# Fitting a nanobody to a strand edge on Aflv_2116

An exposed β-strand offers backbone hydrogen bonds, but a binder can use them only if its side chains also suit the surroundings. On UPF0738 protein Aflv_2116 from Anoxybacillus flavithermus, those surroundings mixed leucines and tyrosines, which favor burial, with acidic and polar groups, which need new partners when they lose water.

Target sequence: MKCGKIKADIMDDGGTNMKIYVHTAEKKENGWYFLCEASLQGLQAKRHMLVDSDACAFAYILEAADAFVYVIMPKEVWGAIKEALRTNEPVFLVGNDATIELEGIHEEVAYLIENIAGNANYGEEMEQAVTAFFE

Starting nanobody (VHH): EVKLVESGGGLVQPGGSLRLSCAASGFTFSGYTMGWYRQTPGKQRDLVADIWPSGTINYGDSVKGRFTISRDNTKNTVYLQMNSLKPEDTAVYYCAASSLDINGPPYWGQGTQVTVSS

Predicted structure:
């Protein structure tokens, strides 16, 4: 199992984890809709988030049968994340063929924001960006 | 230098208990997911339990109800309480640490042997 937990042996050697990039966030009456250009069939939300320090982004974990898929939320959508935290409205990922609620995102991203402050393990650039944007 | 040092392994009879400890240093312990994995010869390492910085806990199906993971952030230590041990629990048990950054390397201890036999 390869993810941010234990790369070498977390996976049963089922392959390289995929990344799906969110390119747009849209506010609707019932929450925020994060848009991507990927198939979401067979993927399930894991209620778990990590950081992608190289992309200066947050990563939400989806699970396929034998692999994790990372939903990358770059700085371009951090405004929507900040507002979703403030209002506690649900966030949905919209792909080519399905929509998945990103369950647990509020608790997970709030924790990441707090955990990153003063923590060199995330790299200086990521730490500074999160701290400046989210306070 | 990152170090993970396991202790508490040994030989125990079926139905017995053991408590594993893993002392960690060289990183900000409270910000890492800590876990226990086990491996038998010729097989891949299997997740036994992990505990996330948020407090979320996951168990492998074969150990639910018998094993308990916990952490003490003031001592930089993660524990695995293993009760109702069975011969199939025999394995080398590894402590593991992962940051919440997908680009960070995982860290592993050297492992401690647990043997459940009469």
């Amino acid at each position: 199992m390869k993810c941010g937990k234990i790369k070498a042996d977390i996976m049963d050697d089922g392959g390289t984890n995929m990344k799906i990039y969110v390119h747009t966030a849209e506010k609707k009456e019932n929450g925020w809709y994060f848009l991507c250009e990927a198939s979401l069939q067979g993927l399930q939300a894991k209620r778990h988030m990590l950081v992608d320090s190289d992309a200066c982004a947050f990563a939400y974990i989806l699970e396929a049968a034998d692999a994790f898929v990372y939903v990358i939320m770059p700085k371009e959508v951090w405004g929507a994340i900040k507002e979703a935290l403030r209002t506690n409205e649900p966030v949905f990922l919209v792909g080519n063929d399905a929509t998945i609620e990103l369950e647990g995102i509020h608790e997970e991203v709030a924790y990441l924001i707090e955990n990153i402050a003063g923590n060199a393990n995330y790299g200086e650039e990521m730490e500074q960006a999160v701290t400046a944007f989210f306070e | 230098e990152v170090k993970l040092v396991e202790s508490g392994g040994g030989l125990v009879q079926p139905g017995g208990s053991l408590r594993l400890s893993c002392a960690a240093s060289g990183f900000t312990f409270s910000g890492y997911t800590m876990g226990w994995y086990r491996q038998t010869p010729g097989k891949q390492r299997d997740l036994v339990a992990d505990i996330w910085p948020s407090g979320t806990i996951n168990y492998g199906d074969s150990v639910k109800g018998r094993f308990t993971i916990s952490r003490d952030n003031t001592k930089n230590t993660v524990y695995l309480q293993m009760n109702s041990l069975k011969p199939e629990d025999t394995a080398v048990y590894y402590c593991a640490a992962s940051s919440l950054d997908i680009n960070g390397p995982p860290y592993w201890g050297q492992g401690t042997q647990v043997t459940v036999s009469s």

No binder here was made or assayed; all structures and outcomes were computed. Residues were numbered sequentially along each chain, not by an antibody scheme.

Initially, the binder's CDR3 residues L100 and I102 paired their backbones with target V51, while its CDR2 lay against target H48 and Y111. Each candidate was built on the template, the best design up to that point.

## 1. N103Y

In the binder's CDR3, N103 hydrogen-bonded to target D52 and S53 and rested against D54. Replacing it with tyrosine was predicted to weaken binding, and the starting design remained the template. The candidate could not be placed reliably. A long phenol probably could not reproduce the short amide's bonding geometry.

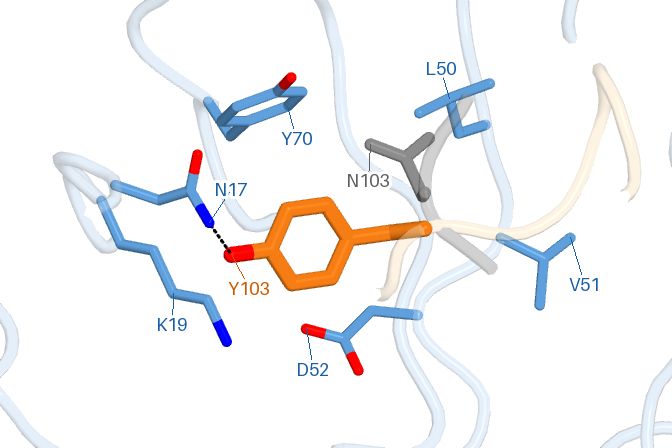
N103Y near target K19, D52 and Y70, with the old side chain gray, the new one orange and target residues blue. In every panel, a dashed line is a polar contact in that particular model; only those that persist from model to model count as bonds in the text.

## 2. S54Y

S54, in CDR2, only grazed target E108 and Y111. With tyrosine there, computed binding went up, and this candidate became the template. Y54 lay against target R47 and E108 and hydrogen-bonded to the glutamate. Its longer reach probably helped, although the pose also shifted, bringing binder T28 onto target Y111.

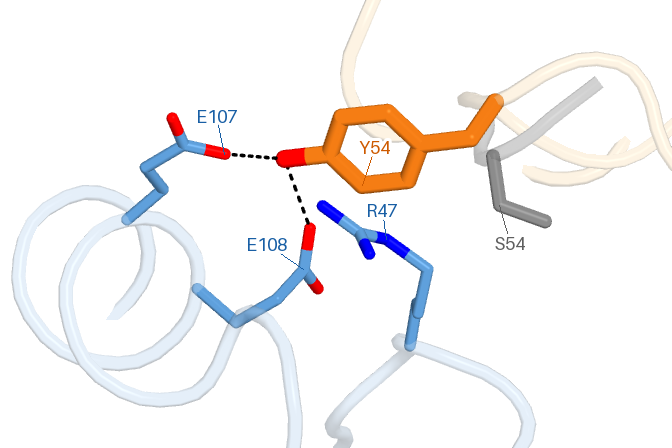
S54Y beside target R47, E107 and E108.

## 3. L100W

Besides pairing with the strand, CDR3 residue L100 sat among target L50, Y111, L112 and Y122. The tryptophan candidate greatly underperformed in silico and was dropped. W100 kept the backbone bond to target V51 but lost L50, and the binder shifted. The indole was probably too bulky to sit as leucine had.

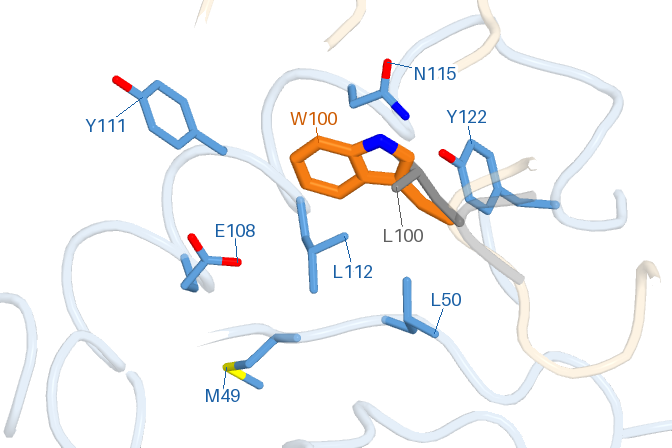
L100W among target L50, Y111, L112 and Y122.

## 4. Y54T/L100P

Binder Y54 engaged target R47 and E108, while L100 occupied the hydrophobic pocket beside the strand. Shrinking both left computed binding about the same, and the template stood. T54 hydrogen-bonded to target E108 and touched Y111. P100 retained target Y122 and the V51 backbone bond, which proline can accept through its carbonyl. New bonds from CDR1 in the shifted pose may have offset the lost packing.

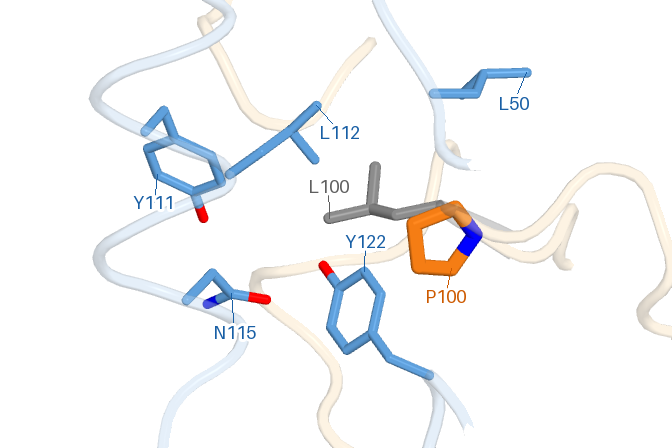
L100P with target L50, Y111, L112 and Y122.

## 5. D101T

CDR3 residue D101 hydrogen-bonded to both the backbone and the side chain of target S53. Threonine was predicted to diminish binding sharply and was not kept. No dependable pose emerged. A carboxylate can accept bonds from a backbone amide and a hydroxyl at once, an arrangement threonine probably could not match.

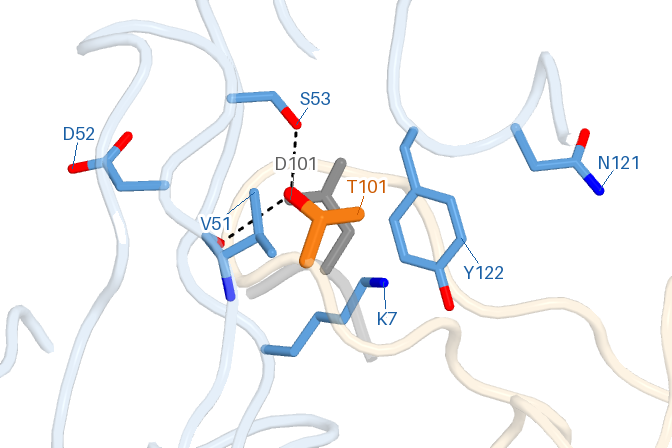
D101T near target V51, D52, S53 and Y122.

## 6. G31D/T56N/N103Y

G31 in CDR1 brushed target H48 and Y111, T56 in CDR2 skimmed target K46, and binder N103 bonded to target D52 and S53. Computed binding went down, so the template was retained.

The nanobody adopted a different pose, with D31 at target L50 and V51, N56 bonding to target F68 and Y70, and Y103 against target K7. Losing the N103 bonds may have let it reorient, but the three effects could not be separated.

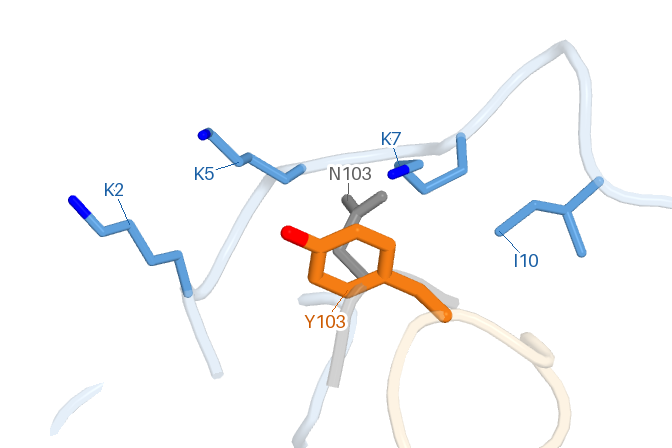
N103Y with target K2, K5, K7 and I10.

## 7. W52F/Y54N

In CDR2, W52 spread across target K46, H48, I61 and F68, and Y54 met target R47 and E108. This pair underperformed the template in silico by a wide margin and was discarded. F52 moved to target Y111, E114 and N115, and N54 bonded to the backbone of target E114. The smaller side chains apparently could not hold CDR2 in place, though neither could be blamed individually.

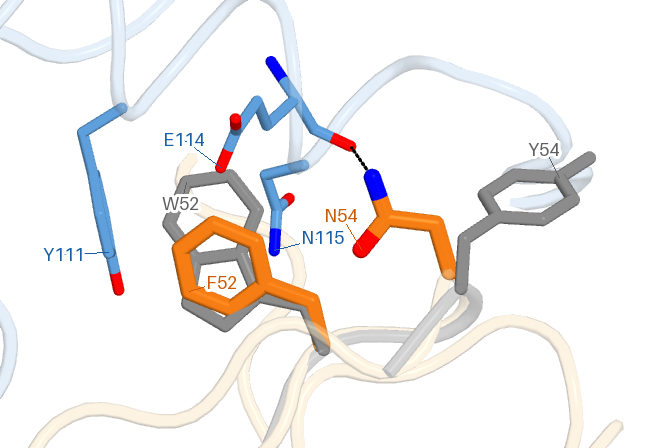
W52F/Y54N beside target Y111, E114 and N115.

## 8. Y54T/N103Y

These substitutions altered two hydrogen-bonding sites: binder Y54 at target E108, and binder N103 at target D52 and S53. Together they were predicted to weaken binding severely, leaving the template unchanged. The pose was too uncertain to assign contacts. N103Y was the likelier cause, since it had been unfavorable alone, whereas Y54T had been tolerated in candidate 4.

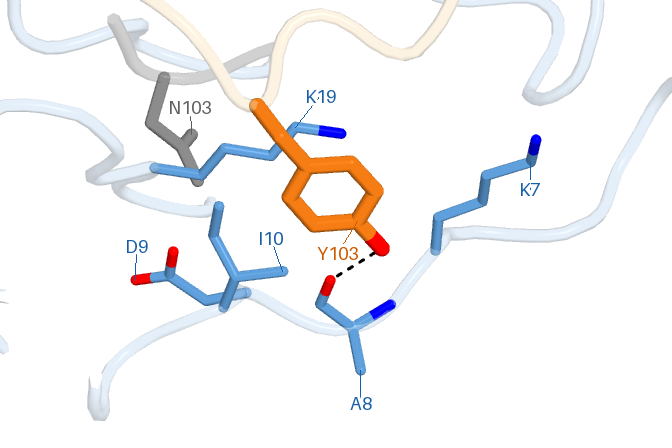
N103Y near target K7, D9, I10 and K19.

## 9. G31D/T33I/P106I

In CDR1, G31 and T33 made only glancing contact around target H48, while P106 in CDR3 had no consistent partner. The combination was predicted to boost binding, and all three substitutions entered the template.

In a shifted pose, D31 hydrogen-bonded to target N115, I106 met target K7 and M11, and I33 just reached target M11 and L50. Putting underused positions to work plausibly explained the gain, though no single substitution could be credited.

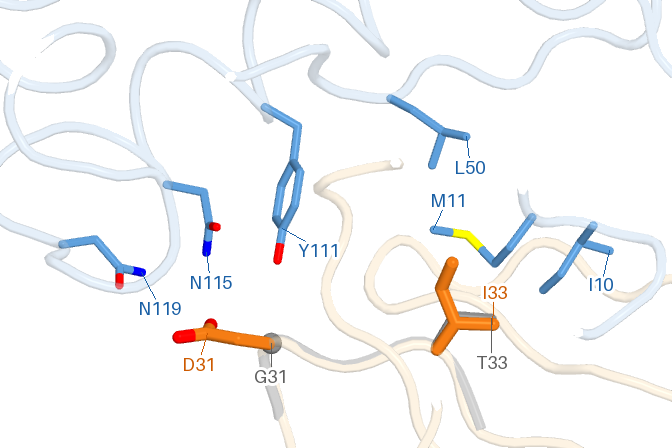
G31D/T33I with target M11, L50, Y111 and N115.

## 10. D101I

Binder D101 still held target S53 by backbone and side chain, and it also touched Y122. With isoleucine, computed binding went down steeply, so aspartate stayed. I101 kept only the contact with target Y122, and neighboring binder N103 lost its bonds to target D52 and S53. Taken with D101T, this suggested that the carboxylate both gripped the target and positioned the loop.

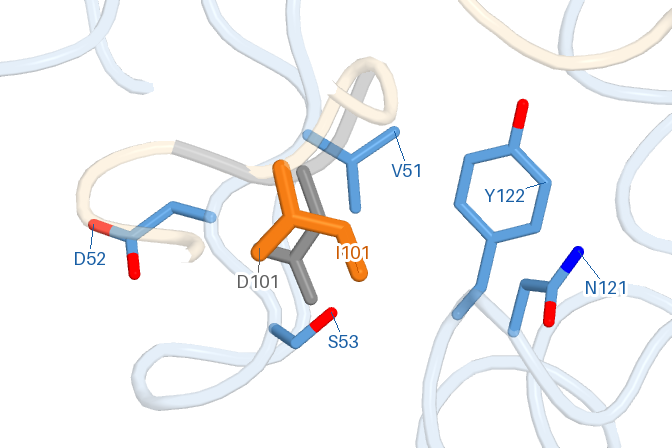
D101I beside target D52, S53 and Y122.

## 11. I106P

This reversion removed the CDR3 isoleucine that lay against target K7 and M11. The candidate performed about as well as the template in silico, and I106 was kept. Proline found no lasting partner, but the binder shifted and its framework residues K43 and Q44 reached the target's N-terminus. Either those contacts compensated, or the CDR1 pair had supplied most of candidate 9's gain.

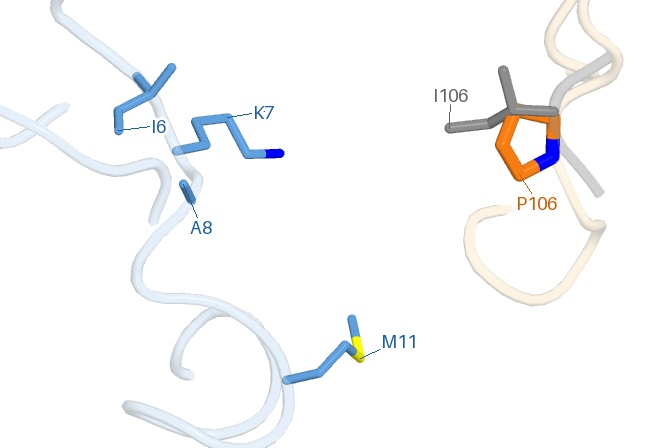
I106P near target I6, K7, A8 and M11.

## 12. W52Y/Y54K/I102S

Binder W52 covered target I10, H48 and L50, and Y54 touched target E107 and Y111. In CDR3, I102 paired with target V51 and nestled against L50, D52 and Y70. Replacing all three was predicted to diminish binding greatly, and none was carried forward. No trustworthy pose was found. Lost hydrophobic surface around target L50 was a plausible cause, but the substitutions were not examined singly.

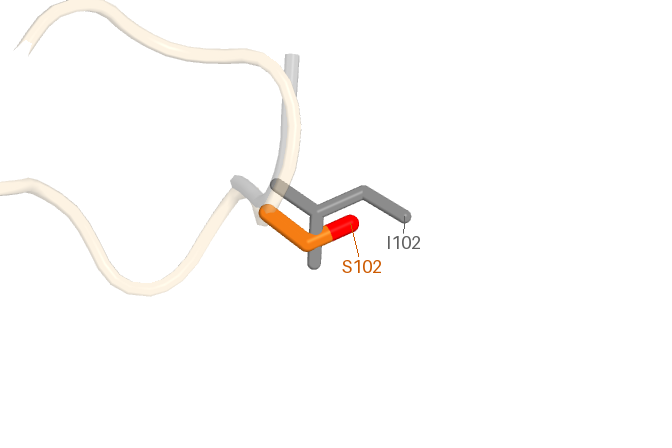
I102S, with the earlier binder superimposed on the candidate's pose.

## 13. W52Q/P53V/S98T

In CDR2, W52 lay on target I10, H48 and L50, and P53 on target Y111; in CDR3, S98 touched target M11. Computed binding hardly moved, and the template was kept. Q52 hydrogen-bonded to target Y111 and T98 to target K7, while V53 made little contact. Polar bonds in the shifted pose may have made up for the missing indole.

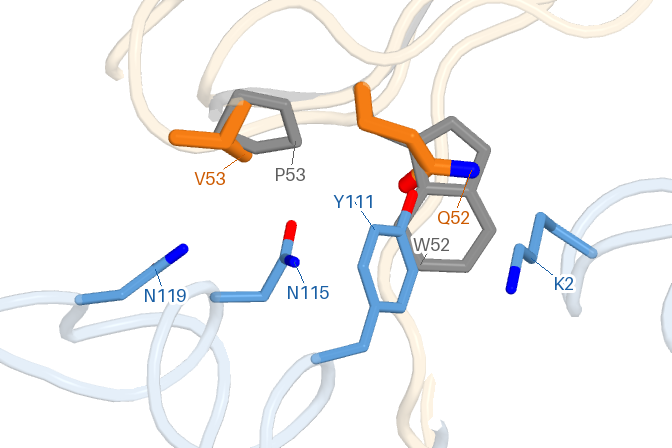
W52Q/P53V with target Y111, N115 and N119.

## 14. Y32S/S98F/N103Y

CDR1 residue Y32 scarcely reached target N121, binder S98 touched target M11, and binder N103 bonded to target D52 and S53. This candidate underperformed heavily in silico and was set aside. S32 had no stable partner, F98 met target A8, and Y103 stayed against target D54 but bonded to K19. Binder L100 also slipped off target L50. A disturbed CDR3 was the likely cause, consistent with the other N103Y candidates.

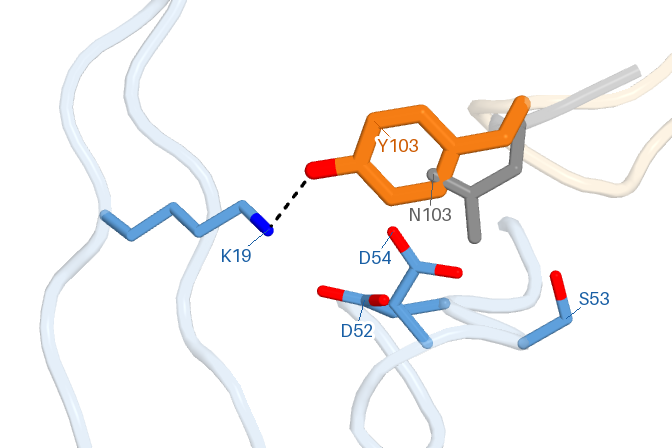
N103Y among target K19, D52, S53 and D54.

## 15. S98K

The small CDR3 residue S98 contacted only target M11. Lysine was predicted to strengthen binding and joined the template. K98 lay along both I10 and M11 of the target, and binder framework residue Y37 gained hydrogen bonds to target D9 and the M11 backbone. No salt bridge appeared, so the benefit probably came from lysine's long hydrocarbon stem and the closer framework fit.

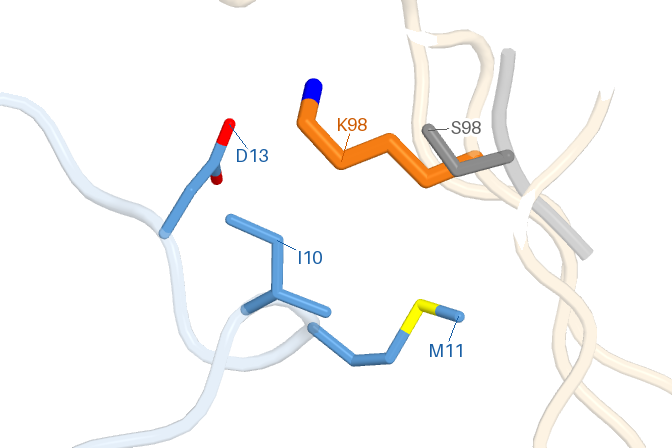
S98K beside target I10, M11 and D13.

## 16. L100P/I106L

Binder L100 filled the pocket of target L50, Y111, L112 and Y122, while binder I106 touched target M11. The pair was predicted to leave binding essentially unchanged and was not adopted. P100 again kept only target Y122 and the V51 backbone bond, and L106 reached target M11 and D13. Gains elsewhere, including a bond from binder S30 to target Y111, may have balanced the lost packing and the approach of binder D50 to like-charged target D9.

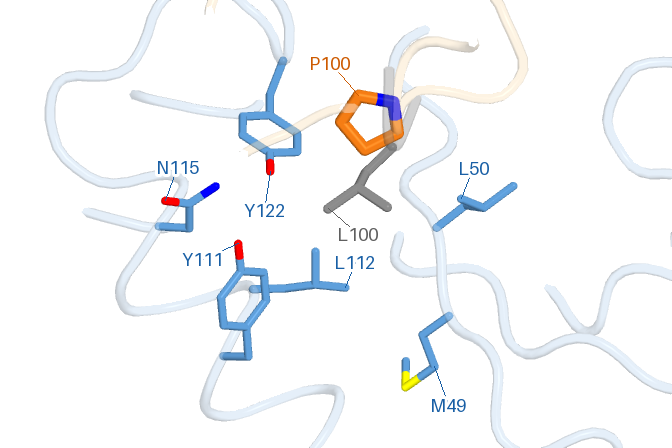
L100P among target M49, L50, Y111, L112 and Y122.

## 17. Y54T/T56N

In CDR2, Y54 hydrogen-bonded to target E108 and leaned on Y111, and T56 touched target H48. The candidate slightly outperformed the template in silico and replaced it. T54 stayed against target Y111, while N56 kept the contact with target H48 and bonded to E108 and the R47 backbone. The amide seemed to take over tyrosine's polar role, though the small gain belonged to the pair.

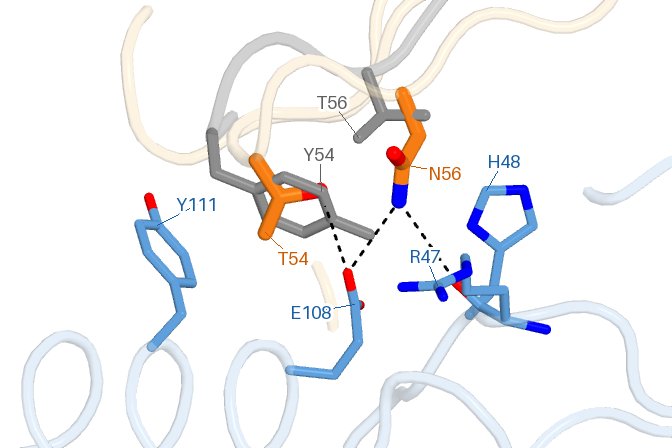
Y54T/T56N with target R47, H48, E108 and Y111.

## The resulting design and what the predictions favor

Candidate 17 was the best overall. It carried G31D/T33I/S54T/T56N/S98K/P106I, far outperformed the starting nanobody in silico, and had a confidently predicted interface.

Final sequence: EVKLVESGGGLVQPGGSLRLSCAASGFTFSDYIMGWYRQTPGKQRDLVADIWPTGNINYGDSVKGRFTISRDNTKNTVYLQMNSLKPEDTAVYYCAAKSLDINGPIYWGQGTQVTVSS

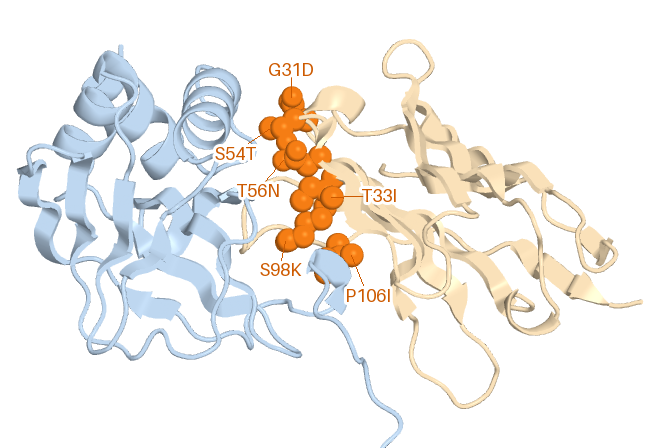
The whole final complex, with the target pale blue, the binder pale orange and side chains that differ from the start as orange spheres.

The predictions favor a CDR3 that pairs with target V51 through the backbones of positions 100 and 102. Its polar anchors are aspartate at 101, facing target S53, and asparagine at 103, facing target D52 and S53. Leucine suits 100, although proline was tolerated in combinations, and isoleucine at 102 covers target L50 and Y70.

Around that core, the models favor aliphatic surface against target I10 and M11, supplied by binder K98 alongside I33 and the more replaceable I106. Polar partners suit the rim: binder D31 for target N115 and N119, binder Y37 for target D9, and a hydrogen-bond donor at binder 54 or 56 for target E108.

The predictions argue against tryptophan at binder 100, threonine or isoleucine at 101, and tyrosine at 103. They also discourage replacing binder W52 and Y54 together, although each could be exchanged in other combinations.